Tuning a nanobody against a peptidyl carrier protein

The target was a peptidyl carrier protein from Pseudomonadota, or possibly one domain of it. Such proteins hold the growing chain during nonribosomal peptide synthesis.

Target sequence: MLGNKLLAYIAENYLGGECQQFALDTPLLELNIIDSSALFDLVDLLRREAGVTVPLKAVVPTNFKSVQHMLDLVERLQSESRPALAQAAGVA

Starting nanobody sequence: QVQLQESGGGLVQAGGSLRLSCAASGNISSSWIMGWYRQAPGKEREFVAGILGTYTDYADSVKGRFTISRDNAKNTVYLQMNSLKPEDTAVYYCAARDISSDYEYWGQGTQVTVSS

Predicted structure:
């Protein structure tokens, strides 16, 4: 699952593998767990693991506040990349 | 504190090229997002191109014609604009931001005018 991959990546690279209170809603930016130095790697990870290309206009604090916010961003981007089925299901 | 200074704007004929530069002063790291925006008269400011490390992004209207690049040693980002069209006429603004803060820094803008 993408959420578990994001949690594991962040725990290993920014928390030394210790994440007893690290969850999907942990406020990563507010706690300085990640910053701009992590963003390129996280954007690349989302591309590799979820097949989404994150537009740089979407690289804003709201979308990277927590792992859950990143999952919500991915879901939104995947919906936009499937216009025929997504349009029939979401817009009508 | 960061200051951004654009240069390289001017008047060019359609089909021509210009290279914009944006020199940053202050504590900007290569992990900051830098980019270019533009504003034509009577229109809202719009995204043109952005760069984060080696990752680049472009507005659809400029893909294939414009190239953003970055020289970290000089703290400078460039916009190479080729195959210019009259609709590219605008004030071009450099922007830089660090996602860990809500600050976005802007230059004062440089005018690009493309004559037909």
């Amino acid at each position: 699952m993408l959420g578990n991959k994001l949690l594991a990546y962040i725990a290993e690279n920014y928390l030394g593998g210790e994440c007893q209170q690290f969850a999907l809603d942990t406020p990563l930016l507010e706690l300085n767990i990640i910053d701009s130095s992590a963003l390129f790697d996280l954007v690349d990870l989302l591309r590799r693991e979820a097949g989404v290309t994150v537009p740089l206009k979407a690289v804003v604090p709201t979308n990277f506040k927590s792992v859950q916010h990143m999952l919500d961003l991915v879901e939104r981007l995947q919906s936009e990349s499937r216009p025929a089925l997504a349009q029939a299901a979401g817009v009508a | 504190q960061v200051q951004l200074q654009e240069s390289g704007g001017g008047l060019v004929q359609a089909g021509g090229s210009l290279r914009l530069s944006c020199a940053a002063s202050g504590n900007i790291s290569s992990s900051w997002i830098m980019g270019w925006y533009r504003q034509a008269p009577g229109k809202e400011r719009e995204f043109v191109a952005g760069i984060l490390g080696t990752y680049t992004d472009y507005a659809d209207s400029v893909k294939g014609r414009f190239t953003i690049s970055r020289d970290n040693a000089k703290n400078t980002v460039y916009l190479q604009m080729n195959s210019l069209k009259p609709e590219d006429t605008a004030v071009y603004y450099c922007a830089a931001r660090d996602i860990s803060s809500d600050y976005e820094y802007w230059g004062q803008g440089t005018q690009v005018t493309v004559s037909s």

The target site comprised S36, S37, L39, F40, R47, L56, P61 and T62 in helices, and T53, V54, P55, V59 and V60 in loops. Numbering is sequential along each chain and follows no antibody scheme. All structures and binding effects were computed, not measured. Every mutation was in the binder, and each variant was compared with its parent, the best design up to that point.

The first variant combined Y55T and D57Y in CDR2. Y55 had rested against target F40, V43, T53 and L56 and hydrogen-bonded to the V54 backbone. D57 had touched target P55 and L56 and bonded to the L56 backbone. The variant ranked worse and could not be placed reliably. Lost ring surface or a lost carboxylate could have been responsible.

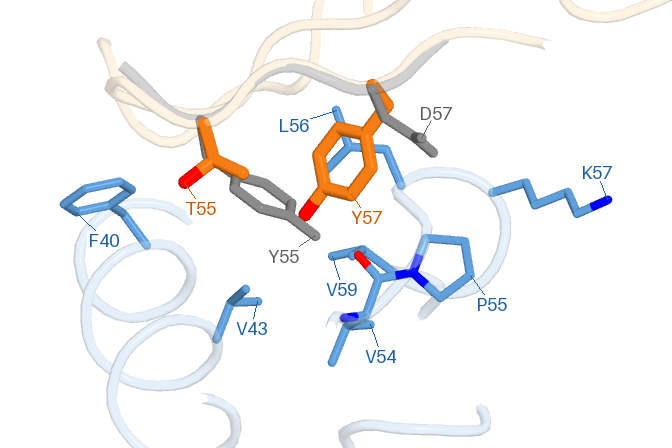
D57Y and Y55T near target F40, V43, P55 and L56, overlaid on the parent's pose, with old side chains gray, new ones orange and target residues blue. These views use one predicted model apiece and draw its polar contacts as dashes; the text counts only contacts that most of the models share.

D57W replaced the same aspartate, while S100Y changed a CDR3 serine that grazed target S36. The predicted effect was negative. No dependable pose emerged, leaving open whether either large ring caused crowding.

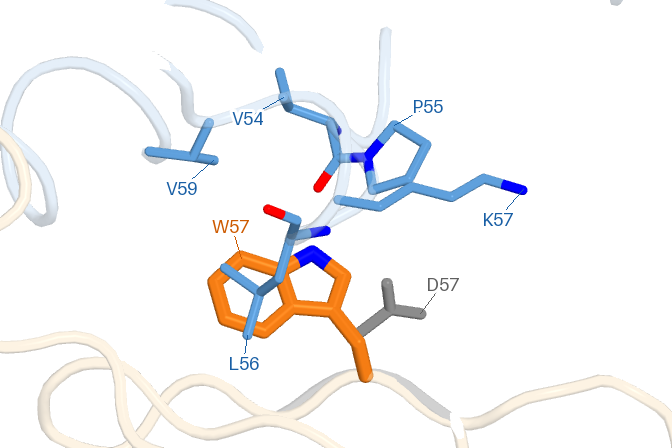
D57W near target P55, L56 and K57, overlaid on the parent's pose.

Next, D57L was paired with I51V, which shortened a CDR2 residue in faint contact with target L56. This was a predicted loss, with an uncertain binding mode. Leucine is close to aspartate in size but cannot accept a hydrogen bond, which may have mattered.

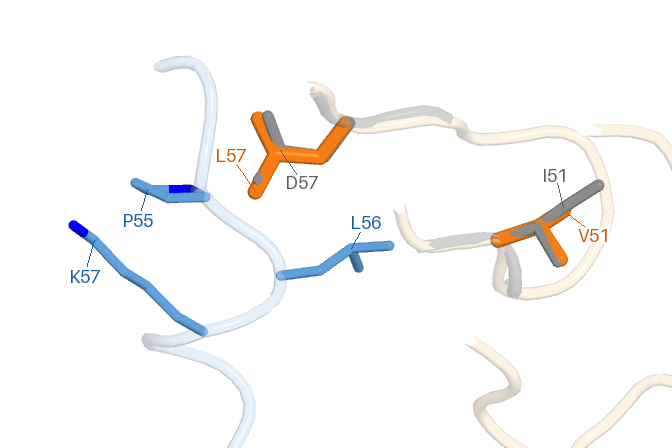
D57L and I51V near target P55 and L56, overlaid on the parent's pose.

I51S altered that isoleucine again, and D98W replaced a CDR3 aspartate hydrogen-bonded to target S36. The pair ranked below the parent. Without a trustworthy pose, the contacts offered no explanation.

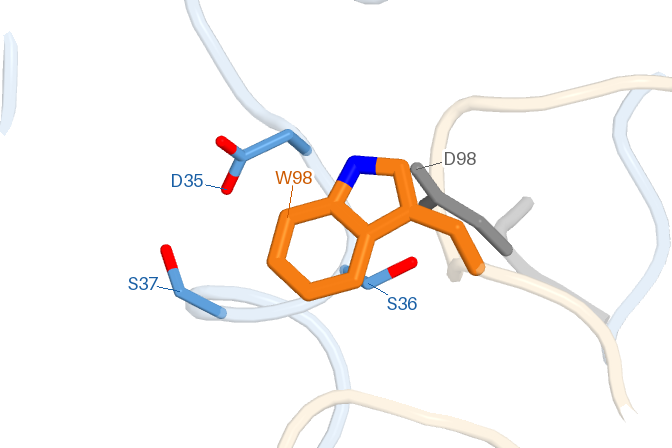
D98W near target D35, S36 and S37, overlaid on the parent's pose.

D57N and S100R revisited the binder residues facing target L56 and S36, respectively. A predicted loss followed, and the placement was again doubtful. Asparagine keeps aspartate's shape without its charge, so the charge may have been useful, although the added arginine could equally have been at fault.

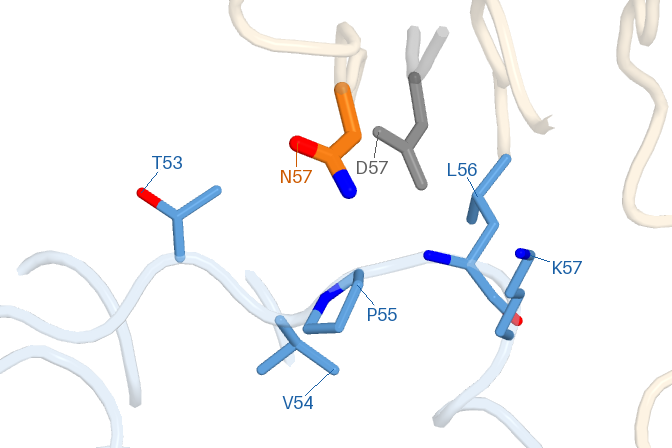
D57N near target P55, L56 and K57.

Y55R alone exchanged the CDR2 ring lying against target F40, V43, T53 and L56. It ranked worse, with no convincing pose. A flexible, charged chain probably suited this largely nonpolar patch less well than a flat ring.

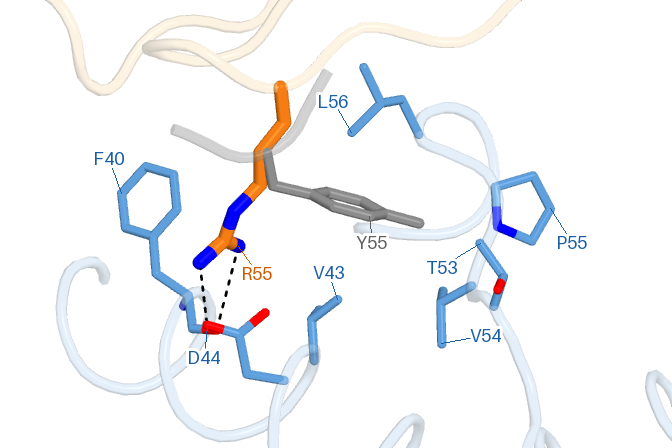
Y55R near target F40, V43, D44 and L56.

S31L enlarged a CDR1 serine touching target S36 and S37, and D57E lengthened the aspartate beside target P55 and L56. The ranking was essentially unchanged, so the starting design remained the parent. E57 kept the aspartate's contacts, but L31 touched only target S37, and binder Y55 lost target F40 and T53. Small opposing effects may have cancelled.

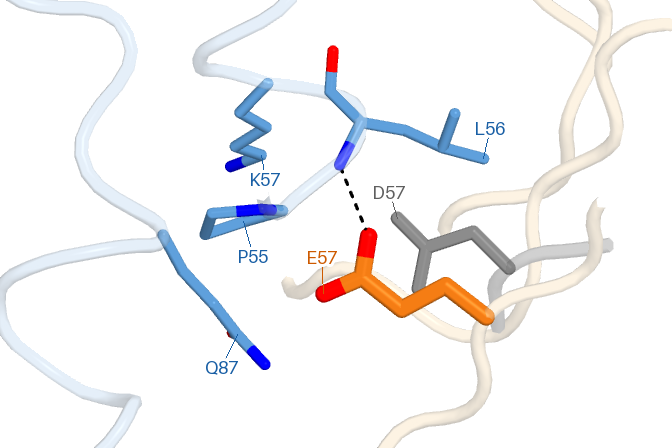
D57E near target P55, L56 and K57.

S31L was then combined with D102Y, at a CDR3 aspartate that had only brushed target P61. This variant ranked better and became the parent. L31 now reached target F40 as well as S36 and S37. Y102 lay against target P61 and T62, hydrogen-bonding to both the backbone and side chain of T62. Meanwhile, binder Y55 traded target V43, T53 and V54 for R47 and a hydrogen bond to D44. Broader coverage of the site probably helped, though the credit could not be divided between the mutations.

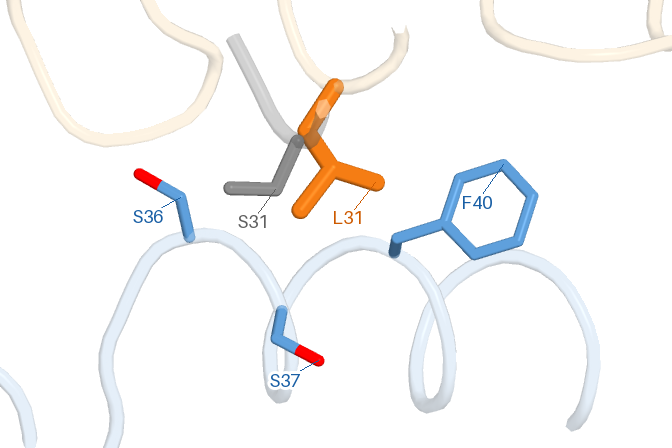
S31L near target S36, S37 and F40.

S30R changed a CDR1 serine with no consistent target contact, and D98Y replaced the aspartate bonded to target S36. The result was a predicted gain, and both mutations were carried forward. R30 leaned on target F40, while Y98 kept the hydrogen bond to S36 and also packed against it. Either addition could have helped, since arginine can lie along an aromatic ring and tyrosine offers both a broad face and a hydroxyl.

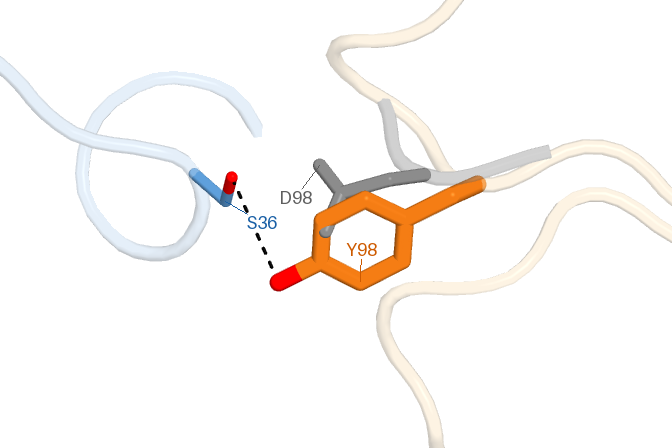
D98Y beside target S36.

R30K and L31G changed the two CDR1 residues on target F40, of which L31 also touched S36 and S37. The predicted effect was strongly negative. K30 only skimmed target S37, G31 made no lasting contact, and binder S100 lost a hydrogen bond to target S36. Withdrawing both side chains from F40 was a likely cause, and glycine may also have loosened the loop.

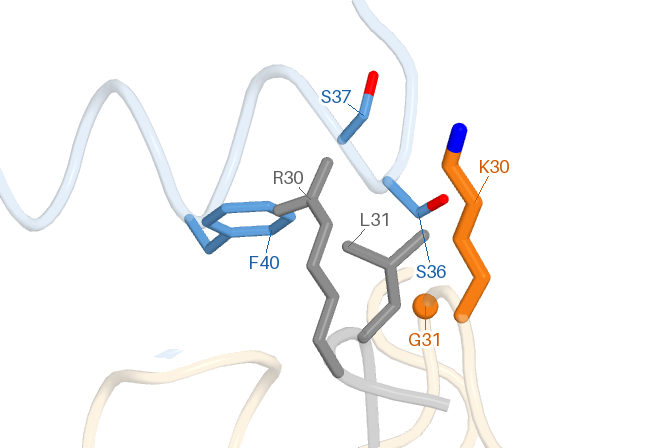
L31G and R30K near target S36, S37 and F40.

R30I altered the arginine on target F40, and R97D replaced the CDR3 arginine bonded to the backbone of target L56 and V59. The variant ranked far worse and had no reliable pose. Arginine can donate hydrogen bonds to backbone carbonyls, whereas the short, negative aspartate cannot. That was a plausible cause, although R30I may have contributed.

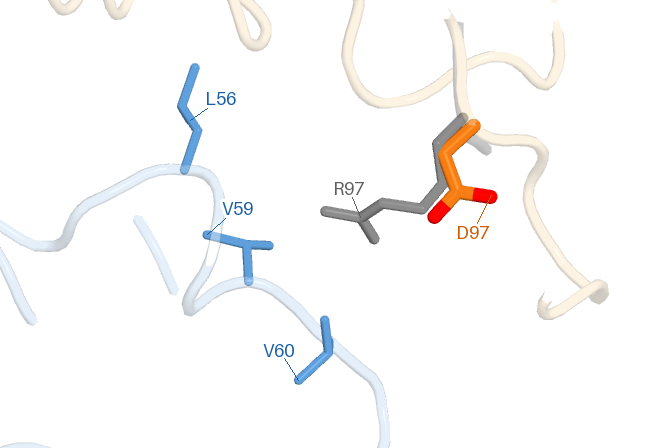
R97D near target L56, V59 and V60, overlaid on the parent's pose.

Y98D restored the original aspartate opposite target S36, and I99A trimmed a CDR3 isoleucine nestled among target S36, L39, F40 and V59. Together they gave a large predicted loss. D98 still bonded to S36, but A99 touched only L39. The binder shifted, and its R30, L31 and Y55 lost target F40, S36 and R47, respectively. The isoleucine had probably helped seat the binder on this hydrophobic surface, though it was not tested alone.

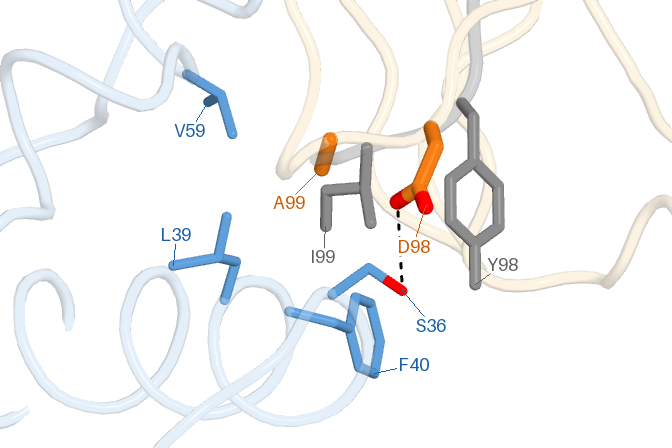
I99A and Y98D near target S36, L39, F40 and V59.

R97W replaced the arginine bonded to the target L56 and V59 backbone, while S100A removed a hydroxyl that by now bonded to target S36. This pair fell far below the parent in rank, and its placement was uncertain. Tryptophan has one donor on a rigid ring and alanine's side chain has none, so lost hydrogen bonds were a reasonable guess.

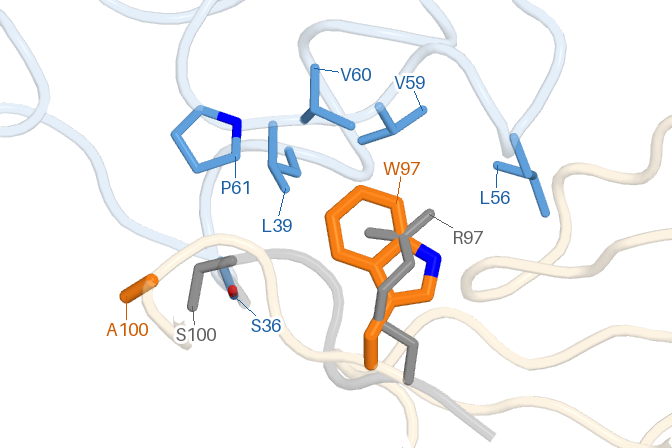
R97W and S100A near target S36, L56 and V59, overlaid on the parent's pose.

I33T changed a CDR1 isoleucine against target L56 and V59. Y102A accompanied it, removing the ring that now covered target V60 and P61 and bonded to T62. The predicted loss was large, and no credible pose was found. Both mutations reduced nonpolar surface, and either could have been responsible.

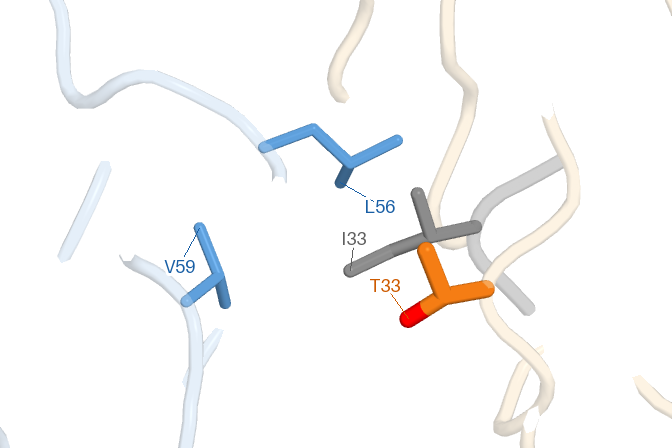
I33T near target L56 and V59.

Y102R alone replaced that tyrosine beside target V60, P61 and T62. It ranked much worse. R102 retained a hydrogen bond to T62 but lost the backbone bond and the packing on V60 and P61. One polar contact was evidently a poor substitute for a ring that fitted against valine and proline.

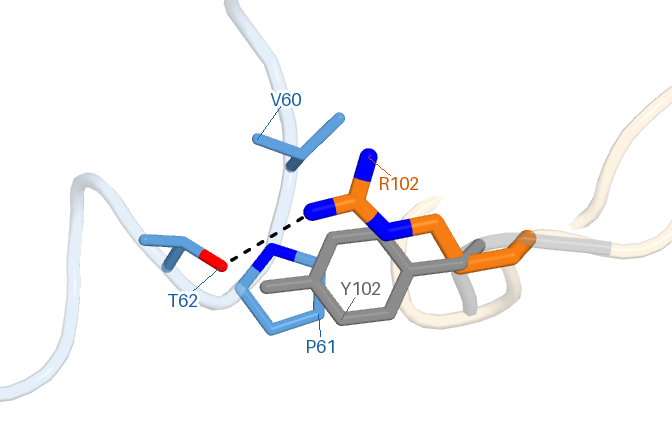
Y102R near target V60, P61 and T62.

D57E was tried by itself, in a parent whose D57 touched target L56 and bonded to its backbone but no longer reached P55. The predicted effect was positive, and this variant became the parent. E57 kept the bond and the L56 contact and also reached P55, probably through its extra methylene. The same mutation had brought no net change alongside S31L in the starting design, so its value may have depended on the surrounding interface.

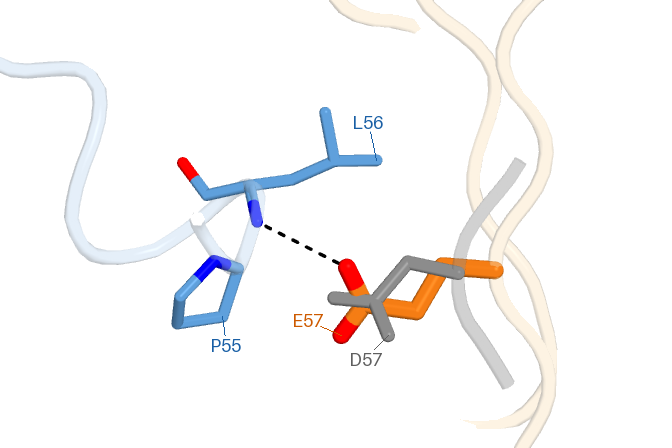
D57E beside target P55 and L56.

L31H replaced the leucine against target S36, S37 and F40, and S100Y replaced the serine bonded to target S36. The variant ranked far worse. H31 kept S37 and F40 but lost S36. Y100 touched target L29, D35, S36 and L39 and bonded to the I34 backbone, giving up the bond to S36. The added contacts did not explain the loss, though a more polar residue on F40 or crowding around S36 might have.

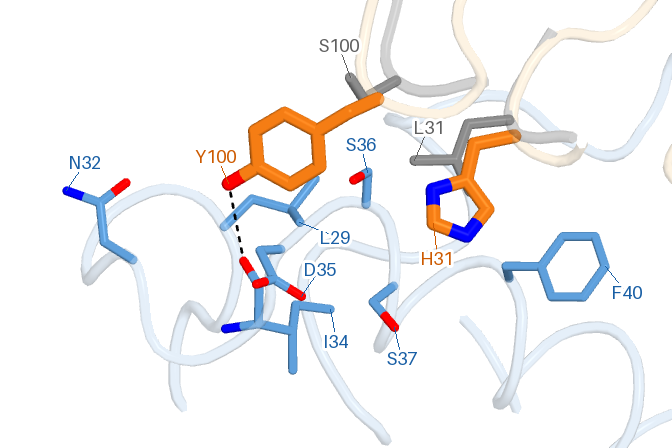
S100Y and L31H near target I34, D35, S36 and F40.

The best design overall carried S30R, S31L, D57E, D98Y and D102Y. It ranked far better than the start, and its predicted interface was of moderate confidence.

Final sequence: QVQLQESGGGLVQAGGSLRLSCAASGNISRLWIMGWYRQAPGKEREFVAGILGTYTEYADSVKGRFTISRDNAKNTVYLQMNSLKPEDTAVYYCAARYISSYYEYWGQGTQVTVSS

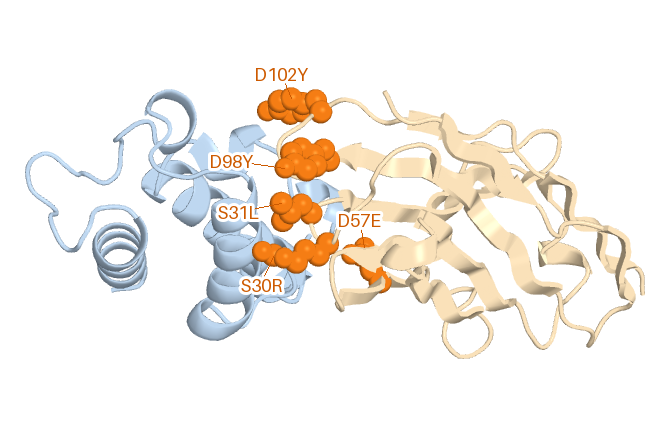
The final complex, with the target pale blue, the binder pale orange and side chains that differ from the start as orange spheres.

The predictions favored a binder that covered the target's nonpolar surface and hydrogen-bonded to the backbone beside it. Binder I99, L31, I33 and L52 supplied aliphatic packing across target L39, F40, L56 and V59, with R30 also on F40. Tyrosine suited binder position 55, against target R47 and L56, and position 102, against target V60, P61 and T62. Binder R97 and an acid at position 57, preferably glutamate in the final setting, held the target backbone around L56. Beside target S36, the favored arrangement was a tyrosine at binder position 98 and a small hydroxyl side chain at 100.

The clearest changes to avoid were arginines in place of binder Y55 or Y102. Evidence from paired mutations, and therefore less certain, also argued against shrinking binder residues 31, 33 or 99, replacing R97, removing the charge at 57, or adding bulk at 100.